# Fitting a nanobody to an archaeal core-binding domain protein

A helical surface that mixes charged, amide and aromatic side chains poses a problem of compensation: a binder must cover the nonpolar patches while replacing the hydrogen bonds that polar groups made with water. Here the surface belonged to a core-binding (CB) domain-containing protein from Archaea, and the binder was a nanobody.

Target sequence: MAEEERKPFVEKCEAILDEFYDYLVDEKSLSERTANSHYQVIHIFNEFLARQTDVGDYSEVTKGIANTYFKQWYRRKVWGGPNIDRISITLKKFFLFLKEKKGIHNKKVLEE

Starting nanobody: EVQLVESGGGLVQAGGSLRLSCVASGITVSSSFRAWYRQPPGNERDWVATIHKSHTFPADSVKGRFTVSRDNAKNTLYLQMNSLEPEDTATYYCWDLGDFIWGQGTLVTVSS

In silico complex, binder last:
């Protein structure tokens, strides 16, 4: 599980994240501050997926990864970042964006 | 190991300008995502501006007054602060999200 093996996944995630920002501002008309807050959470999420999981595509993200492991890791590792209550809101917006704009489906992360 | 060192803080009169620098030493795992935060006296840290790749995201309270930039060859992040107000008084911190590292901060005091 070398970093080079994860590099294609990381590069894909970074490109998708830039599209997500544009989507939030241009299509959903969110303020730059609100869009930046979501962008930061997803960037942190992508780092978590790349470093702490074997996930190779967003469709592979389980509810346990997104709601339990990520939040536990976030509390320990991320100082001064966005409030943890925003994580669930951001992940829901992001996975809806993935479904609507990228054709990437993950119903389980979207369910309560 | 990676270290971040902020500099450029000082005492300035309202309406003045300062340029802060954040120099990263060592080899970072991810150099594409960095941010400025600030901590006003007696308050919690608050987000100021983010740079990721070619995208910059200022907070509403500093938009049009603060500009973030980066010199990747020098591993240096800059914050150009113009039209400073007493409410901008804070310790300014550089954040490297890829390595989850904060600098020690540089104090900016804006007198009326």
């Amino acid at each position: 599980m070398a970093e080079e093996e994860r590099k294609p996944f990381v590069e894909k995630c970074e490109a998708i994240l830039d599209e997500f920002y544009d989507y939030l501002v241009d299509e959903k008309s969110l303020s730059e501050r609100t869009a930046n807050s979501h962008y930061q959470v997803i960037h942190i999420f992508n780092e978590f997926l790349a470093r702490q999981t074997d996930v190779g595509d967003y469709s592979e993200v389980t509810k346990g990864i997104a709601n339990t492991y990520f939040k536990q890791w976030y509390r320990r590792k991320v100082w001064g970042g966005p409030n943890i209550d925003r994580i669930s809101i951001t992940l829901k917006k992001f996975f809806l964006f993935l479904k609507e704009k990228k054709g990437i489906h993950n119903k389980k992360v979207l369910e309560e | 190991e990676v270290q971040l060192v902020e500099s450029g803080g000082g005492l300035v009169q309202a309406g003045g300008s300062l340029r802060l620098s954040c120099v990263a030493s060592g080899i970072t795992v991810s150099s594409s995502f960095r941010a400025w935060y600030r901590q006003p006296p007696g308050n919690e840290r608050d987000w100021v501006a983010t740079i990721h790749k070619s995208h910059t995201f200022p907070a509403d309270s500093v938009k049009g007054r603060f500009t973030v930039s980066r010199d990747n060859a020098k591993n240096t992040l800059y914050l150009q602060m113009n039209s400073l107000e007493p409410e901008d008084t804070a310790t300014y911190y550089c954040w490297d999200l890829g390595d989850f590292i904060w600098g020690q901060g540089t104090l900016v005091t804006v007198s009326s």

All structures and binding effects described here were computed, and none is an experimental finding. Each step mutated the template, meaning the best nanobody so far. Numbering is sequential along each chain and follows no antibody scheme.

## Threonine in place of Phe33

With threonine at this CDR1 position, the nanobody was predicted to bind much as before. Neither version could be placed reliably on the target, so contacts offered no explanation. Phenylalanine stayed.

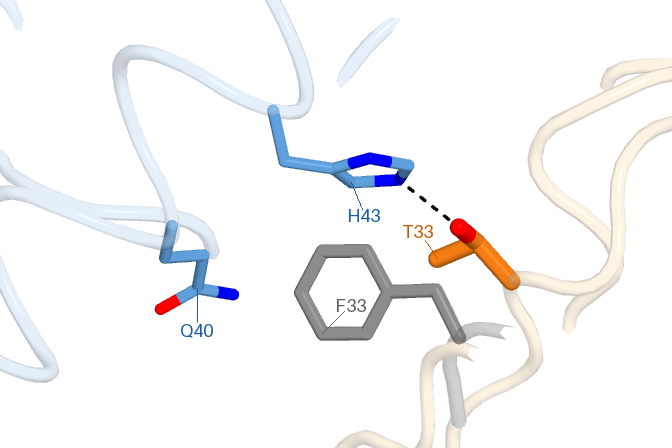
Threonine (orange) in place of Phe33 (gray), with target Gln40 and His43 (blue). Dashes in these pictures mark polar contacts in a single prediction; the text follows the consensus of the predictions, so the two can differ.

## Serine in place of Thr50

The modelled interface was more stable after this CDR2 mutation, which entered the template. A credible pose emerged, with Ser50 hydrogen-bonded to target Gln40. Serine keeps threonine's hydroxyl and sheds its methyl, but without a reliable earlier pose, the reason for the gain remained uncertain.

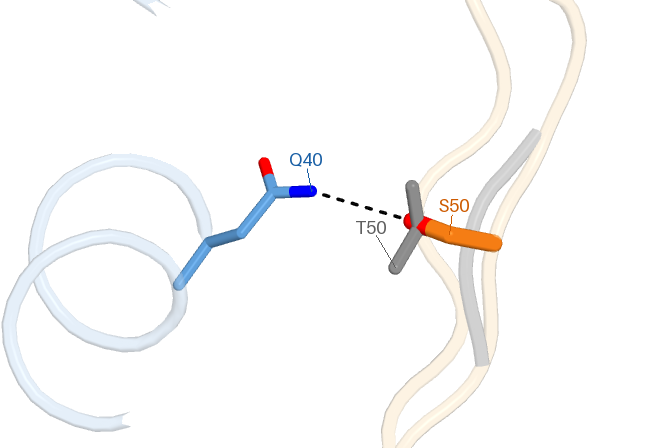
Serine in place of Thr50 near target Gln40, with the old binder laid onto the new pose.

## Asparagine in place of Val29

Introducing asparagine left predicted binding essentially unchanged. It rested against target Glu3, which valine had only grazed, while binder Trp95 lost contact with target Val78. The two effects may have cancelled, and the template stood.

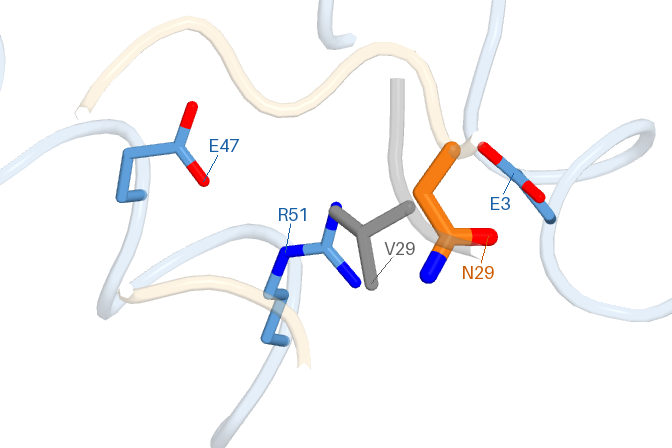
Asparagine in place of Val29, with target Glu3, Glu47 and Arg51.

## Valine in place of Thr28, asparagine in place of Ser30, phenylalanine in place of Leu97

This triple mutant was expected to bind like the template and was not retained. Neither Val28 nor Asn30 engaged the target steadily. In CDR3, Phe97 kept leucine's contacts with target Ile44 and Glu47 and also reached Trp73 and Val78. Binder Trp47 gained target Gly80, but binder Trp95 lost Val78, suggesting that packing was largely redistributed.

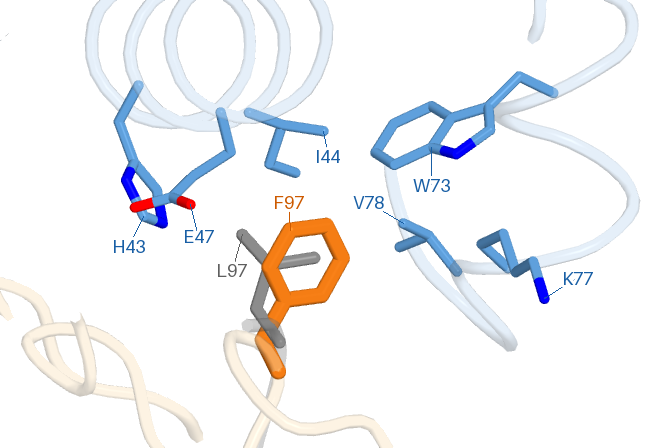
Phenylalanine in place of Leu97, with target Ile44, Glu47, Trp73 and Val78.

## Arginine in place of His55, threonine in place of Gly98

The computed interface was more stable after these mutations, and both were kept. His55 had lain against target Tyr21 and Tyr39 and hydrogen-bonded to Asn36. Arginine retained Tyr21 and formed salt bridges with target Asp18 and Asp22, carboxylates a helical turn apart that suit its long, cationic side chain. Thr98 preserved glycine's backbone hydrogen bond to target Arg51.

The pose shifted, bringing binder Phe33 and His52 to target Tyr39 and parting binder Asp60 from target Arg33. Charge pairing plausibly helped, although the two mutations were not tested separately.

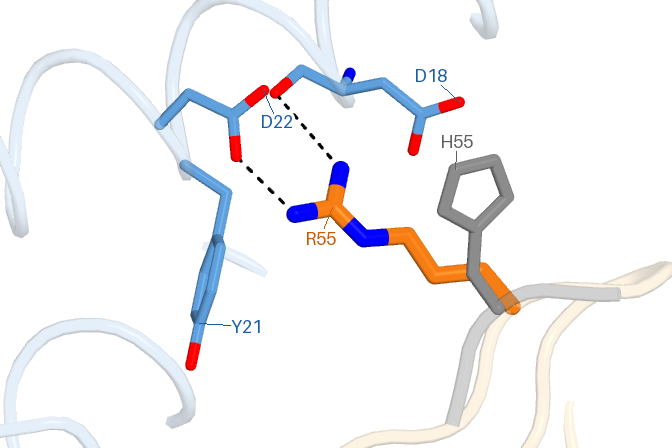
Arginine in place of His55 near target Asp18, Tyr21 and Asp22, with the old binder laid onto the new pose.

## Leucine in place of Phe100

When leucine was introduced, predicted binding improved, giving a new template. Like phenylalanine, it met the target's nonpolar cluster of Ile44, Trp73 and Val78, although it gave up Lys77. Binder Ser50 and Thr98 gained hydrogen bonds to target Asn36 and His43, respectively, and binder Tyr37 reached target Gly81. The smaller side chain may have let the surrounding interface settle.

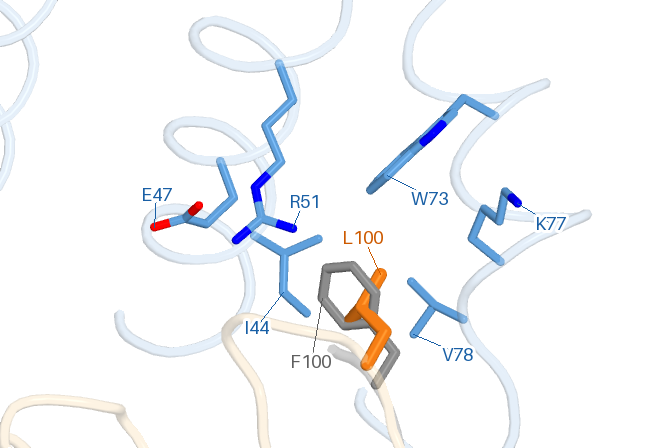
Leucine in place of Phe100, with target Ile44, Trp73, Lys77 and Val78.

## Isoleucine in place of Leu100

The isoleucine variant was predicted to bind far more loosely, so leucine stayed. Ile100 left the nonpolar cluster and touched only target Lys77, while binder Tyr37 lost its hydrogen bond to target Gln40. Since leucine and isoleucine are isomers, shape was the likely cause: branching next to the backbone may have prevented the same fit.

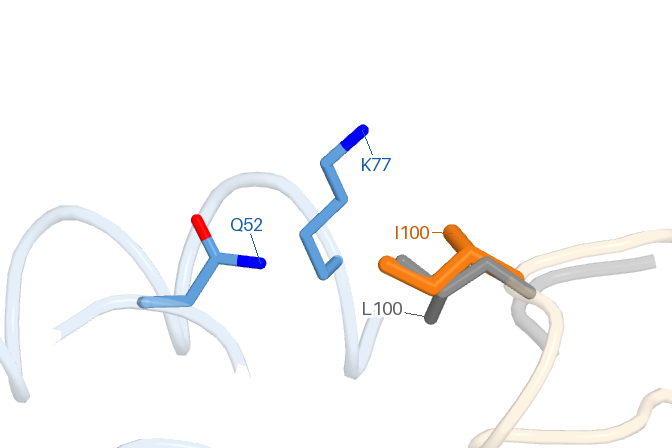
Isoleucine in place of Leu100 near target Gln52 and Lys77, with the old binder laid onto the new pose.

## Proline in place of Arg55

The modelled interface was less stable with proline, which was rejected. Arginine's salt bridge to target Asp22 and its contact with Tyr21 vanished, and binder Phe57 left target Tyr39. Proline lacks both charge and reach, and its ring may also have constrained the loop.

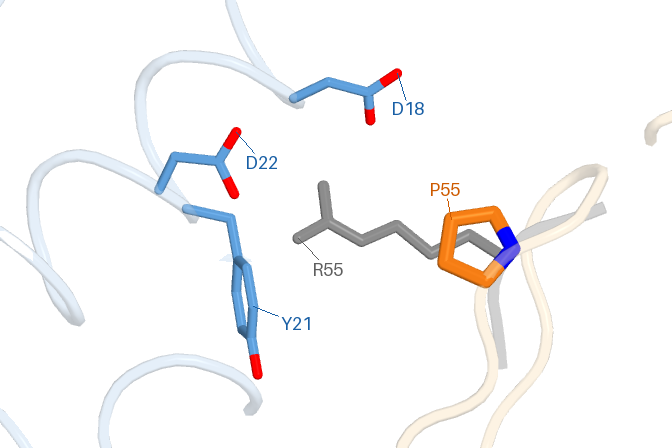
Proline in place of Arg55, with target Asp18, Tyr21 and Asp22.

## Threonine in place of Ser50, valine in place of Thr56, histidine in place of Phe57

Introduced together, these mutations improved predicted binding and were carried forward. Ser50 had by now been hydrogen-bonding to target Asn36; threonine bonded to both Asn36 and Gln40 and leaned on Tyr39. Position 56 still had no lasting contact, and His57 met target Tyr21 and Tyr39 as phenylalanine had. Binder Phe33 gained target Leu17 and binder His52 bonded to target Asp18, though some packing was lost elsewhere.

Threonine's return suggested that the preference at position 50 depended on its surroundings, but its own contribution was not isolated.

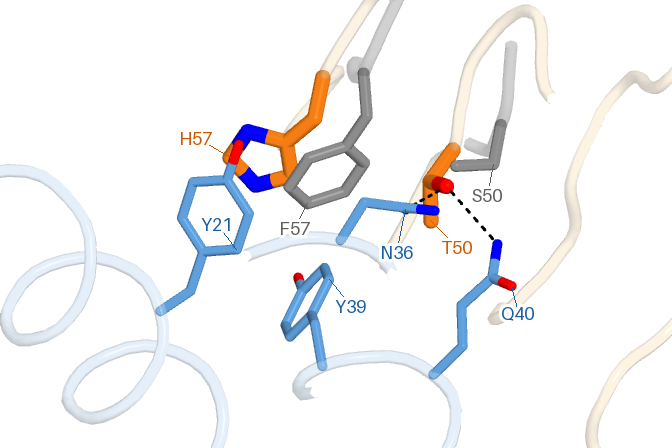
Threonine in place of Ser50 and histidine in place of Phe57, with target Tyr21, Asn36, Tyr39 and Gln40.

## Tyrosine in place of Ser31, arginine in place of His52, alanine in place of Leu97

This variant was expected to bind more loosely and was set aside. Tyr31, like serine, found no steady partner. Arg52 exchanged histidine's hydrogen bonds to target Asp18 and Tyr39 for a salt bridge to Asp18 and a bond to the Glu14 backbone. Leu97 had come to rest on target Gln40, whereas alanine merely brushed His43 and Ile44. Binder Trp95 also left target Val78 and Gly81, so lost packing may have outweighed the new ion pair.

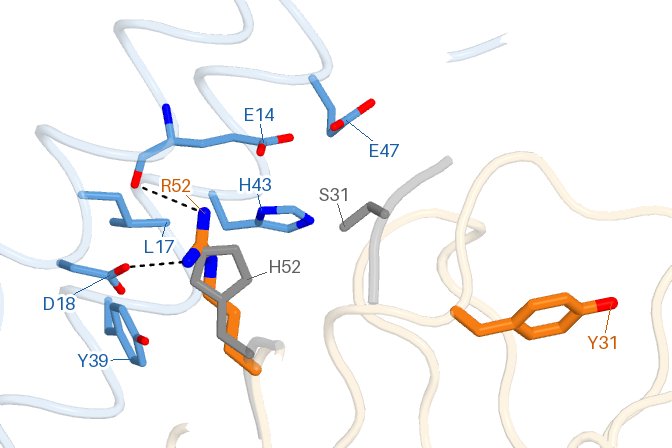
Arginine in place of His52 and tyrosine in place of Ser31, with target Glu14, Leu17, Asp18 and Tyr39.

## Aspartate in place of Phe33

The computed interface was far less stable with aspartate, and the template stood. The phenyl ring had covered target Leu17, Tyr39, Gln40 and His43. Aspartate hydrogen-bonded to Tyr39 and His43 but packed against His43 alone. Those bonds probably could not repay the lost surface and the cost of stripping water from a carboxylate.

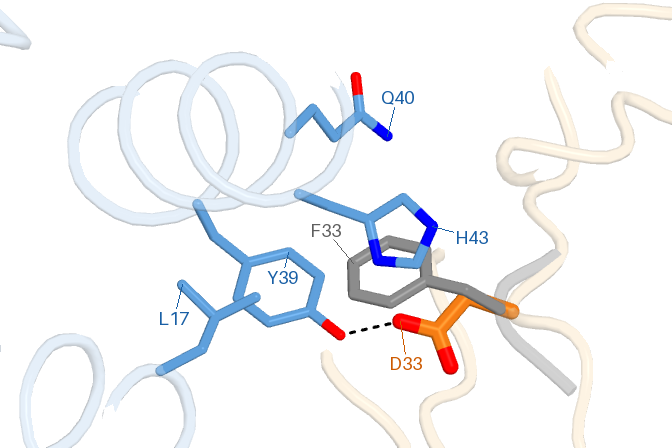
Aspartate in place of Phe33, with target Leu17, Tyr39, Gln40 and His43.

## Asparagine in place of Asp99

Introducing the neutral amide left predicted binding about the same, and aspartate remained. Its salt bridge with target Arg51 dwindled to a glancing contact in the mutant. That ion pair apparently contributed little, as is common where water competes for both charges.

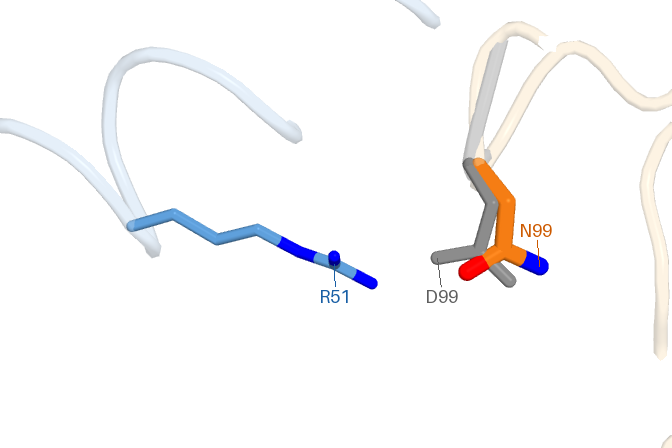
Asparagine in place of Asp99, with target Arg51.

## Asparagine in place of Phe33, serine in place of Leu97

The double mutant was predicted to bind much more loosely and was discarded. Of the ring's target partners, Asn33 kept only His43, which Ser97 barely reached after losing leucine's contact with Gln40. The pose moved, and binder Tyr37 and Trp95 also lost contacts. Small polar groups seemed unable to replace the nonpolar bulk, though each mutation's share was unknown.

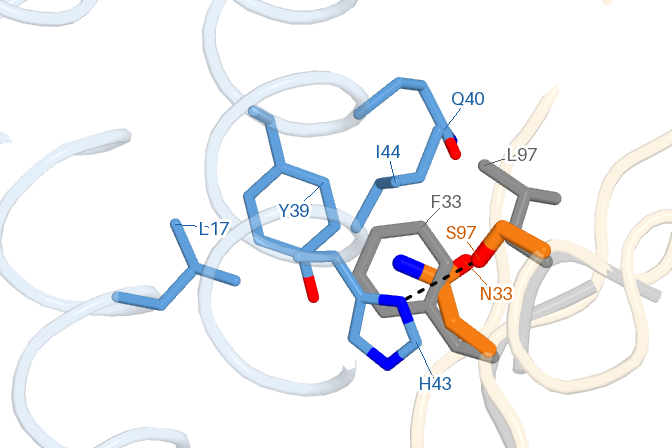
Asparagine in place of Phe33 and serine in place of Leu97, with target Leu17, Tyr39, Gln40 and His43.

## Glycine in place of Lys53

The modelled interface was about as stable as before with glycine, which was not adopted. Lysine's salt bridge to target Glu14 disappeared without replacement, suggesting that this pairing, too, was dispensable.

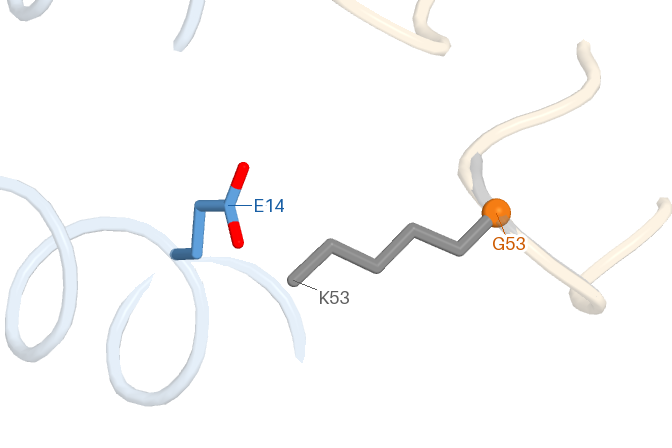
Glycine in place of Lys53, with target Glu14.

## Tryptophan in place of Leu100

When tryptophan was introduced, predicted binding weakened greatly, and leucine stayed. In this template leucine touched target Ile44, Trp73, Lys77 and Val78; the indole met only Trp73. The pose shifted, pulling binder Phe33 off target Leu17 and Gln40 and breaking the hydrogen bond from binder Trp47 to target Asn36. The ring was probably too large for the cluster.

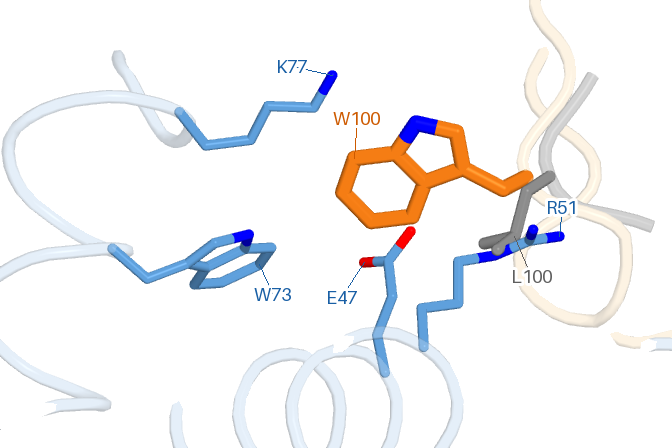
Tryptophan in place of Leu100 near target Glu47, Arg51, Trp73 and Lys77, with the old binder laid onto the new pose.

## Phenylalanine in place of His57, methionine in place of Leu97

With this pair the nanobody was expected to bind more loosely, so neither was kept. Local contacts did not explain it: Phe57 still met target Tyr21 and Tyr39, while Met97 kept target Gln40 and added a backbone hydrogen bond to His43. The cost may have arisen elsewhere, as binder Arg55 lost target Asp18 and binder Phe33 lost Gln40.

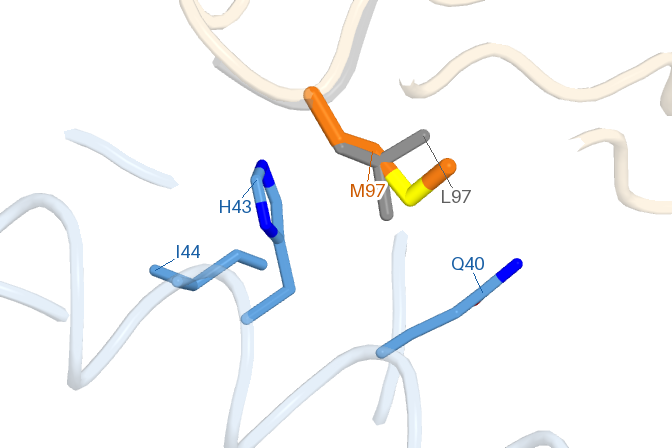
Methionine in place of Leu97, with target Gln40, His43 and Ile44.

## Glycine in place of Leu97, tryptophan in place of Thr98

The computed interface was far less stable after these mutations, which were dropped. Gly97 made a backbone hydrogen bond to target His43 but surrendered the packing on Gln40. Trp98 spread over target Val10, Glu47 and Arg51 while losing threonine's bond to His43. Binder Phe33, Trp47 and Trp95 all lost contacts, suggesting that moving bulk along CDR3 disturbed the wider fit.

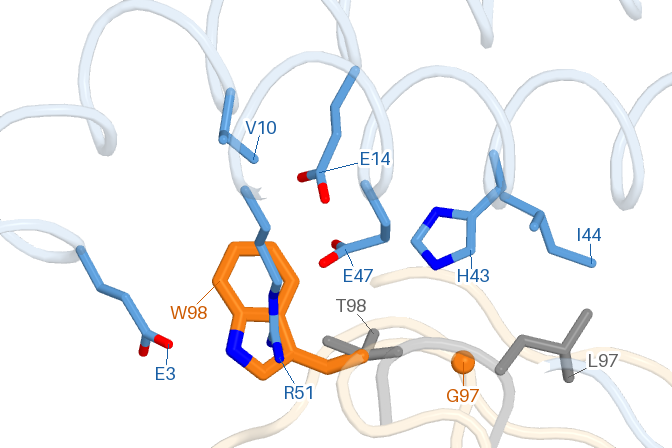
Tryptophan in place of Thr98 and glycine in place of Leu97, with target Val10, His43, Glu47 and Arg51.

## Arginine in place of Ser31, tyrosine in place of Phe33

Introducing both weakened predicted binding, and the template stood. Arg31 only skimmed target Glu14, where serine had made no steady contact. Tyr33 retained target Leu17, Tyr39 and His43 but lost Gln40, and binder Arg45 left target Trp79. The added hydroxyl may have fitted poorly, although the arginine could also have been responsible.

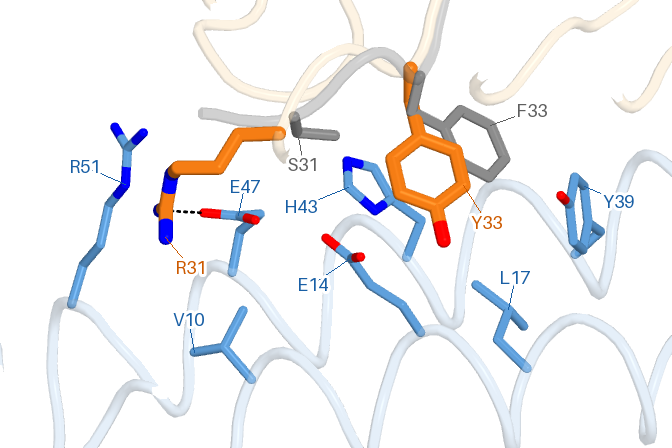
Tyrosine in place of Phe33 and arginine in place of Ser31, with target Glu14, Leu17, Tyr39 and His43.

## The resulting design and the preferences of the site

The best design came from the ninth step. It carried Arg55, Val56, His57, Thr98 and Leu100, with position 50 restored to threonine. It had a confidently modelled interface and was predicted to bind far better than the starting nanobody.

Final sequence: EVQLVESGGGLVQAGGSLRLSCVASGITVSSSFRAWYRQPPGNERDWVATIHKSRVHPADSVKGRFTVSRDNAKNTLYLQMNSLEPEDTATYYCWDLTDLIWGQGTLVTVSS

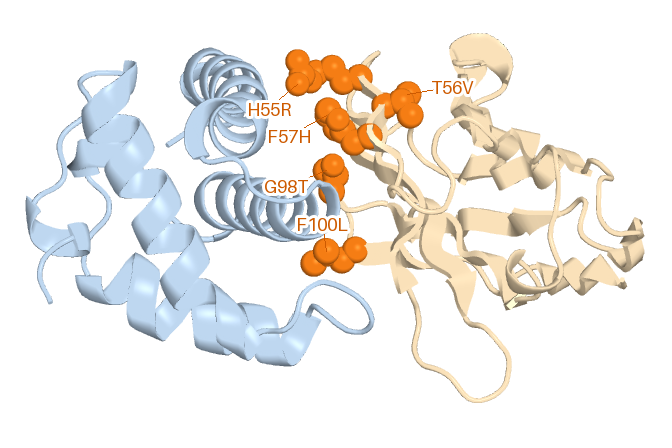
The final complex, with the target pale blue, the binder pale orange and side chains that differ from the start as orange spheres.

The predictions favored closely fitted nonpolar side chains above all: phenylalanine at binder position 33, against target Leu17, Tyr39, Gln40 and His43, and leucine at 100, against target Ile44, Trp73 and Val78. Leucine also suited position 97, although its replacements were tested only in combination. Binder Tyr37, Trp47 and Trp95 were never mutated, but often lost contacts in the poorest variants.

Among polar groups, the favored design placed Arg55 across target Asp18 and Asp22, a small hydroxyl side chain at 50 beside target Asn36 and Gln40, and Thr98 at target His43. The salt bridges of binder Lys53 and Asp99 each appeared optional.

The predictions argued against aspartate at 33, isoleucine or tryptophan at 100, proline at 55, and combinations that shrank residue 97. They favored preserving the fitted packing over adding polar contacts at its expense.